Q: The target is a carboxypeptidase regulatory-like domain-containing protein from Pseudomonadota, and the binder is a nanobody.

Target sequence: MTAGRRSLACGLAVIIGGLSTPALAHEPILKCVLLDPATVRCRGGYAEGETAQGERLEVIDHADRRLMAGKLGKDGTLTFVRPKGPYYVLFDVGPGHQAIVEHDEISLPRASDRARWVRK

Starting nanobody: QLQLVESGGGLVQAGGSMRLSCAASGFIDNYIMGWHRQAPGKQRELVAKIFYENIYYDDSVKGRFTISRDNTKNTVYLQMNSLKVEDTAVYYCAALSTGNADAGPYWGQGTQVTVSS

Computed backbone of the complex, before any changes:
């Protein structure tokens, strides 16, 4: 007599719950500081922590003219000379996916954060 | 590695003029070029910066100093007019990459400017 090995598997529909990285994770993040009175450094990234290396930033005046553009480097940063008049920095990665920093939000980093912005 | 060599410093009387030069070992097109100075017993301070048409001057030198660059010669200049004793310092050329934050900043060795009364 061979007992059939048909285990009653409880009919648990295993719903593969929650991927660790939601599909919504490509929201751009942009932060900017002054390195000195003449120099702005911006860091771009994504909400899930993915690197933004190679992505484009634009510096735009309040007449919507592009003052300059550049690509984020390996550490996700771009550095430029502070414009004389009003401006904003745009990190645009597609329709509905923009991050903007206005010039009057940009100041010296806190002492506790300076190492994240300034090299040796 | 970008190397910077300053020249043109020396002794000058107050009210006089002097032109500093900074020769770079390579192309400066993608660098924010600048002049800093350090007076005895003081911290190094920013004097001027230039990237293409974008120019900054410290308030203490506005109207007296002019920064310029010649990309074909990989050279940056600081024309200093109406010099004051307070302008006495070692002047340093600096280069800061716009597209590669891992590169630099690069500094020259400095050139002494002494303004006598």

How does the starting design sit?

A: All structures and outcomes here are computed predictions, untested by experiment. Numbering is sequential along each chain, with no antibody scheme.

In the binder's CDR1, Ile32 rests against target Thr79, Phe80 and Val81. In CDR2, Lys49 forms a salt bridge with target Asp36 and a hydrogen bond to Thr39, Asn54 meets target Val81, and Tyr56 covers target Pro37 and Ala38. In CDR3, Thr98 pairs backbone to backbone with target Thr79, while Asp102 holds target Arg119 through a salt bridge and a backbone hydrogen bond. Each variant is compared with its parent, the best design so far.

Q: What happens with Ile32 to Pro and Gly104 to Asn?

A: Ile32 lies on the target's Thr79 to Val81 strand, and Gly104, in CDR3, grazes target Arg119. The predicted effect is strongly negative, and the binder has no reliable placement. Proline may distort CDR1, but the two changes cannot be separated.

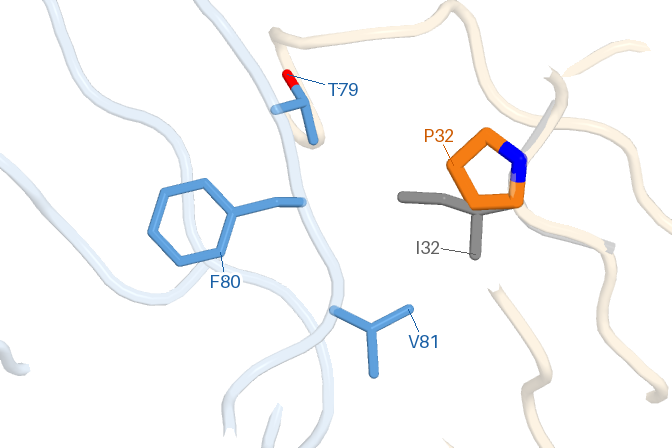
Ile32 to Pro, overlaid on the parent's pose, with the old side chain gray, the new one orange, and target Thr79, Phe80 and Val81 blue. The close-ups each come from a single predicted structure, whose polar contacts are dashed; only those that persist from model to model count as bonds in the text.

Q: And Lys49 to Thr?

A: Lys49 bonds with target Asp36 and Thr39. Replacing it has a negative predicted effect. No dependable pose emerges, plausibly because threonine lacks the charge and reach for the salt bridge.

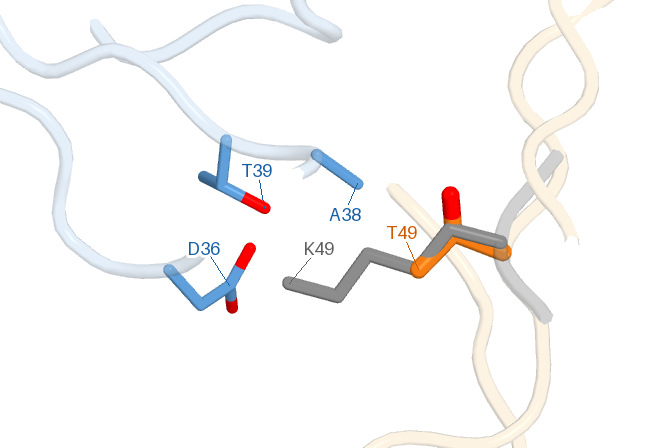
Lys49 to Thr, beside target Asp36, Ala38 and Thr39.

Q: What about Tyr56 to His with Leu96 to Val?

A: Tyr56 covers target Pro37 and Ala38, while Leu96, in CDR3, brushes target Thr39, Arg41 and Thr79. The prediction is negative, with the pose left uncertain. Both side chains shrink, so either could cost some packing.

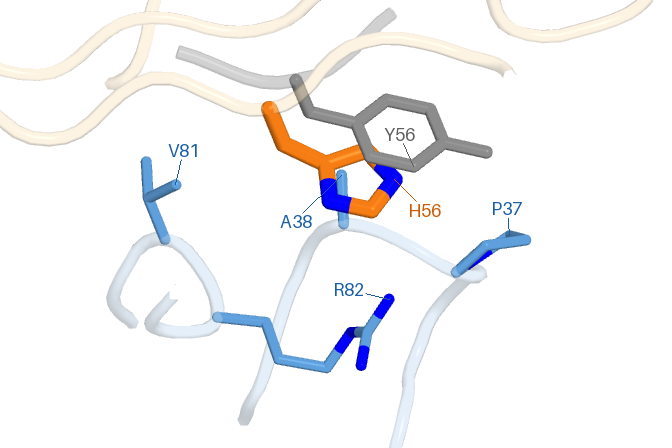
Tyr56 to His, near target Pro37, Ala38, Val81 and Arg82.

Q: How does Gly99 to Thr fare?

A: This CDR3 glycine only skims target Gly73. The predicted effect is positive, and the variant becomes the parent. Thr99 lightly contacts target Lys71, Gly73, Lys74, Asp75, Thr77 and Leu78. It may fill spare room or steady a flexible loop.

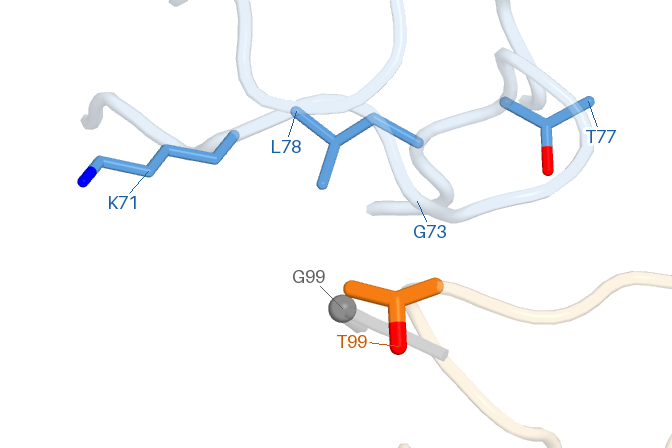
Gly99 to Thr, with target Lys71, Gly73, Thr77 and Leu78.

Q: And its neighbor, Asn100 to His?

A: Asn100 makes faint contact with target Asp75 and Thr77. Here the predicted effect is negative. Histidine finds no lasting partner, so its ring may fit this spot less well.

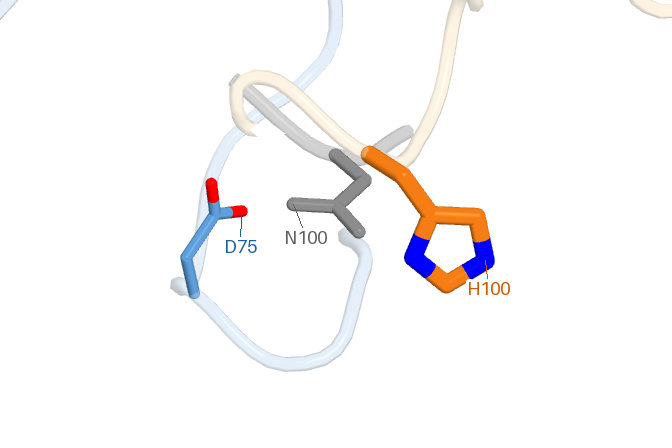
Asn100 to His, near target Asp75.

Q: What does Gly104 to Tyr do?

A: Gly104 grazes target Arg119. The change comes out negative in the prediction. Tyrosine does settle against target Lys120, so the contacts alone do not explain the result.

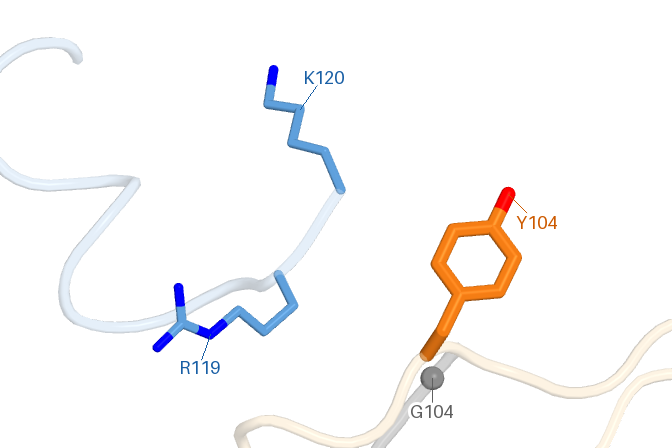
Gly104 to Tyr, beside target Arg119 and Lys120.

Q: What about Phe51 to Leu with Gly104 to Pro?

A: Phe51, in CDR2, just reaches target Val81, as Gly104 does target Arg119. Together the changes have a positive predicted effect, and both carry forward. Leu51 nestles against target Met68, Phe80 and Val81, while Pro104 has no consistent contact. Binder Asn54 gains a hydrogen bond to the backbone of target Leu67, and binder Asp102 loses its backbone bond to target Arg119. Leucine may suit the hydrophobic patch better, or proline may stiffen CDR3, but neither is isolated.

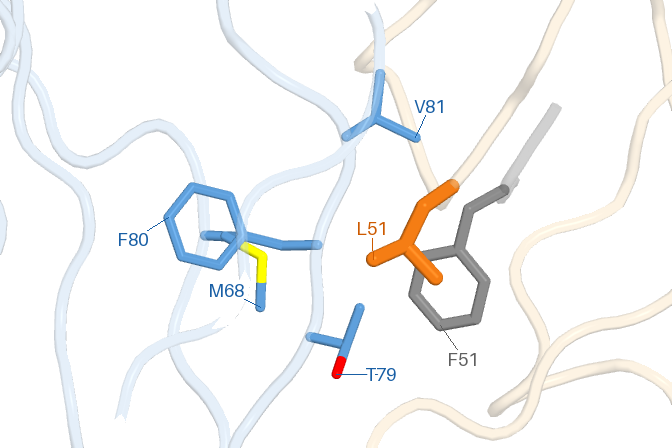
Phe51 to Leu, with target Met68, Thr79, Phe80 and Val81.

Q: And Ile32 to Val with Ala103 to Glu?

A: Ile32 spans target Thr79 to Val81, and Ala103, in CDR3, has no regular partner. The predicted effect is strongly positive, making this the parent. Val32 packs only against target Thr79, and Glu103 stays unengaged. Binder Ser97 gains a backbone hydrogen bond to target Arg41, and Thr99 closes onto target Gly73. Meanwhile, binder Leu51 loses target Val81, and Asn54 loses its bond to target Leu67. The binder may reseat in favor of CDR3, though which change is responsible is unclear.

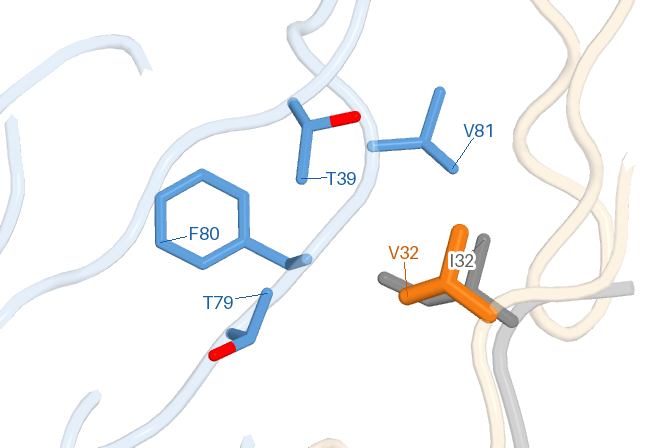
Ile32 to Val, near target Thr39, Thr79, Phe80 and Val81.

Q: What comes of Thr99 to Pro with Asp102 to Asn?

A: Thr99 rests on target Gly73. Asp102 pairs with target Arg119 but lies near the similarly charged target Asp75. The prediction is sharply negative. Pro99 only brushes the target around Gly73, and Asn102 makes a backbone hydrogen bond to target Arg119 without a salt bridge. Looser packing, a constrained backbone or the missing charge could each contribute.

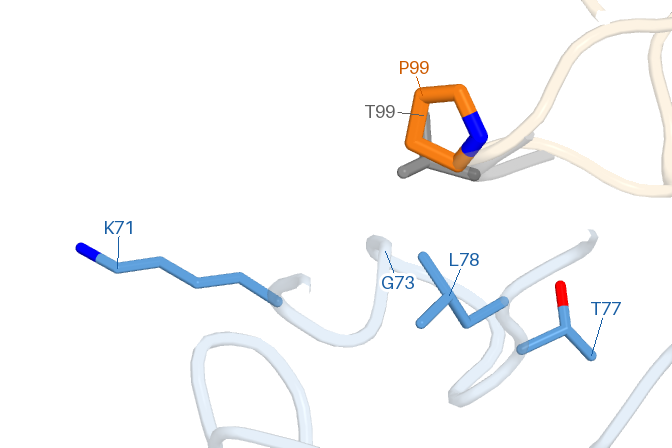
Thr99 to Pro, with target Lys71, Gly73, Thr77 and Leu78.

Q: How about Asp102 to Tyr with Pro104 to Asp?

A: Asp102 bridges to target Arg119, and Pro104 skims target Arg119 and Lys120. The predicted effect is about neutral, so the parent stays. Tyr102 lies against target Asp75 and Arg116, Asp104 forms a salt bridge with that arginine, and binder Ala101 meets target Trp117. These gains may offset losing the original salt bridge and binder Ser97's bond to target Arg41.

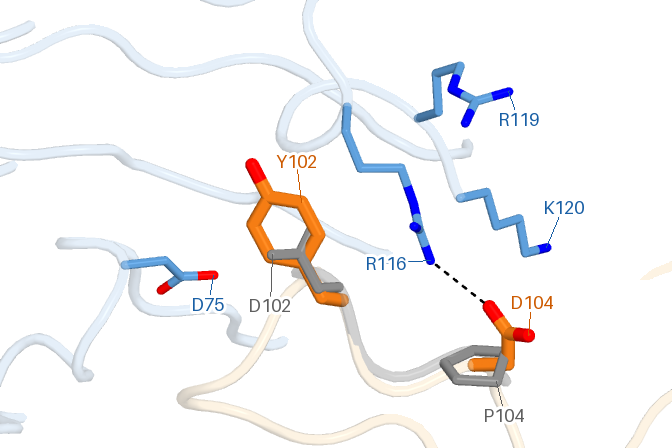
Asp102 to Tyr and Pro104 to Asp, with target Asp75, Arg116, Arg119 and Lys120.

Q: And Pro104 to Asp with Pro105 to Trp?

A: Both CDR3 prolines lightly touch target Arg119 and Lys120. This pair has a large negative predicted effect. Asp104 contacts target Arg119 and forms a salt bridge with Lys120, while Trp105 hardly reaches target Asp36. Binder Val32 and Leu51 regain target Phe80 and Val81, respectively, but Ser97 loses its bond to target Arg41. Removing both prolines may unsettle the loop.

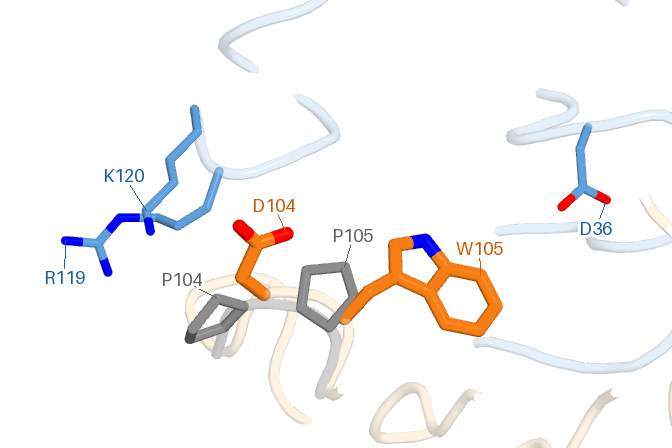
Pro104 to Asp and Pro105 to Trp, with target Asp36, Arg119 and Lys120.

Q: What about Asn54 to Leu with Leu96 to Asn?

A: Asn54 sits on target Val81, and Leu96 brushes target Leu35, Thr39, Arg41 and Thr79. The predicted effect is strongly negative. Leu54 spreads across target Leu67, Met68, Val81 and Pro83, but Asn96 holds no contact, and binder Ser97 and Thr99 lose their grip on target Arg41 and Gly73. Leu96 may help seat CDR3, although Leu54 could also shift the binder.

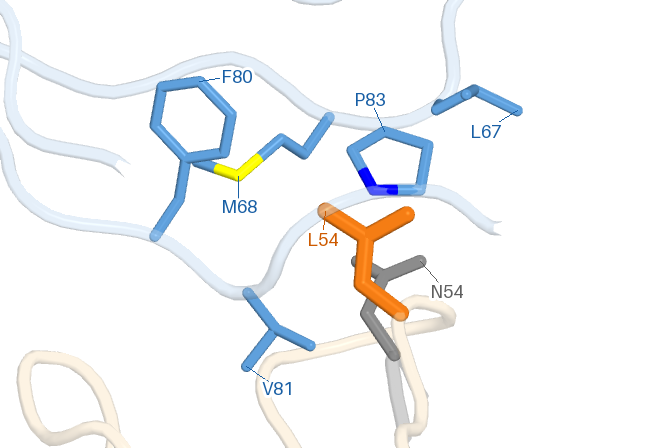
Asn54 to Leu, among target Leu67, Met68, Phe80, Val81 and Pro83.

Q: How does Tyr56 to Met compare?

A: Tyr56 still covers target Pro37 and Ala38. The prediction is negative. Methionine contacts target Ala38 and Arg82 but leaves Pro37, suggesting that a broad aromatic ring suits the proline better.

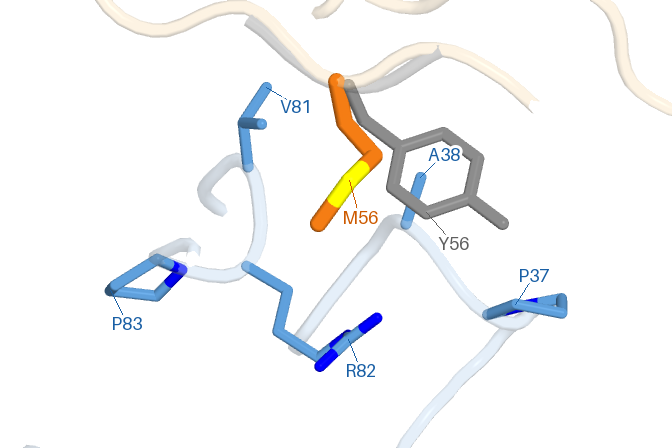
Tyr56 to Met, beside target Pro37, Ala38 and Arg82.

Q: And Lys49 to Arg?

A: Lys49 bonds with target Asp36 and Thr39 and leans on Ala38. The swap has a negative predicted effect. Arginine keeps all those contacts, so they offer no explanation, though its bulkier tip might fit less comfortably.

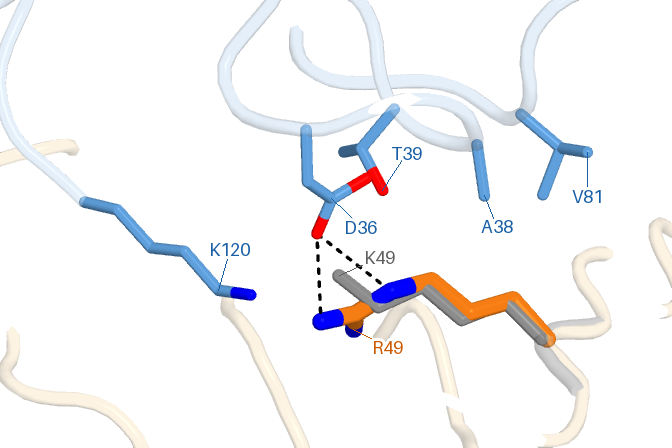
Lys49 to Arg, with target Asp36, Ala38 and Thr39.

Q: What does Ala101 to Tyr do?

A: Ala101, in CDR3, rests on target Arg41 and makes a backbone hydrogen bond to Asp75. The predicted effect is large and negative. Tyrosine keeps both, bonds to the backbone of target Ala115, and contacts Arg116 through Arg119. Yet binder Ser97 loses its bond to target Arg41, so the ring may gain its contacts by displacing the loop.

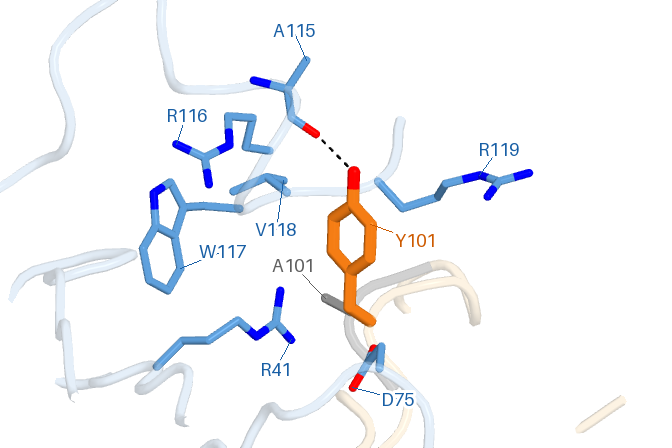
Ala101 to Tyr, with target Arg41, Asp75 and Ala115 through Arg119.

Q: What about Leu51 to Pro with Tyr56 to His?

A: Leu51 meets target Phe80, and Tyr56 meets target Pro37 and Ala38. The prediction is strongly negative, with no trustworthy pose. Proline may deform CDR2, but the earlier His56 variant also lacks a clear pose, so either change could matter.

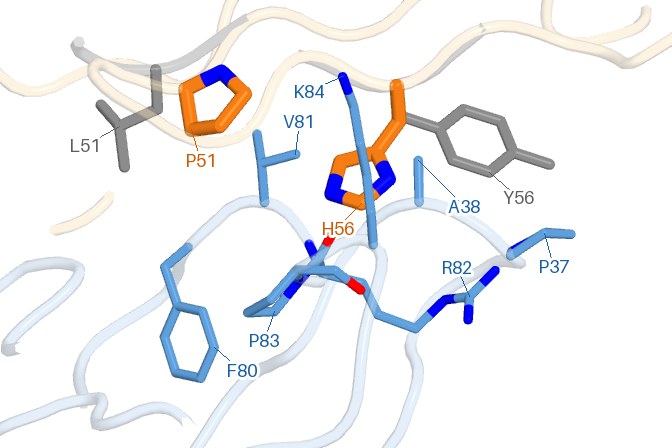
Leu51 to Pro and Tyr56 to His, overlaid on the parent's pose, near target Pro37, Ala38, Phe80 and Val81.

Q: And Asn100 to Ser?

A: Asn100 grazes target Arg41, Asp75 and Thr77. The prediction is essentially unchanged, and the parent stays. Serine makes the same light contacts, suggesting that a small polar residue fits here where the larger histidine does not.

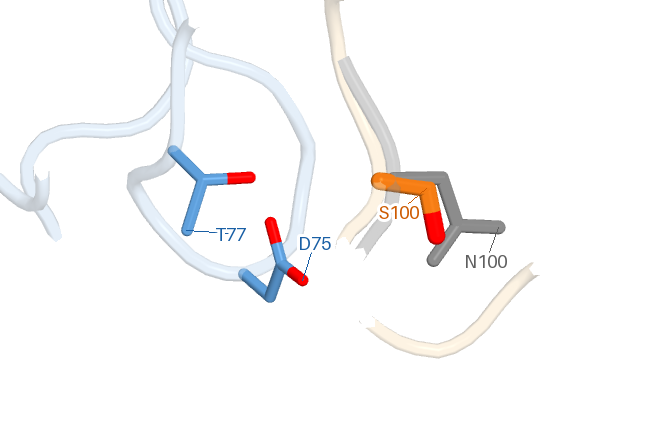
Asn100 to Ser, near target Asp75 and Thr77.

Q: Which design is best overall?

A: It combines Ile32 to Val, Phe51 to Leu, Gly99 to Thr, Ala103 to Glu and Gly104 to Pro. Against the start, the predicted effect is strongly positive, and the interface is modelled with confidence.

Final nanobody: QLQLVESGGGLVQAGGSMRLSCAASGFIDNYVMGWHRQAPGKQRELVAKILYENIYYDDSVKGRFTISRDNTKNTVYLQMNSLKVEDTAVYYCAALSTTNADEPPYWGQGTQVTVSS

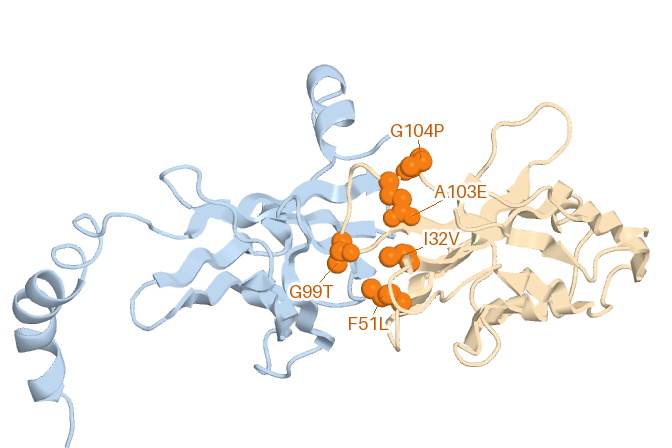
The whole final complex, with the target pale blue, the binder pale orange, and side chains that differ from the start as orange spheres.

Q: What does this target want from a binder?

A: The predictions favor modest hydrophobic side chains, binder Val32 and Leu51, against target Thr79 and Phe80, although each arrives alongside another change. Binder Asn54 covers target Val81. Among the residues tried, lysine at binder position 49 best suits target Asp36 and Thr39, and tyrosine at 56 best suits target Pro37 and Ala38.

They also favor a closely seated CDR3. Ser97, Thr98 and a small Ala101 make backbone hydrogen bonds with target Arg41, Thr79 and Asp75, respectively, while Thr99 rests on target Gly73 and position 100 stays small and polar. Binder Asp102 pairs with target Arg119, though a variant bridging to target Arg116 does about as well.

The predictions argue against rings at binder positions 100 and 101 and tyrosine at 104. Paired changes also cast doubt on proline at 32, 51 or 99, replacing Leu96, and removing both Pro104 and Pro105. Extra contacts alone are a poor guide, since several variants gain them and still fare worse.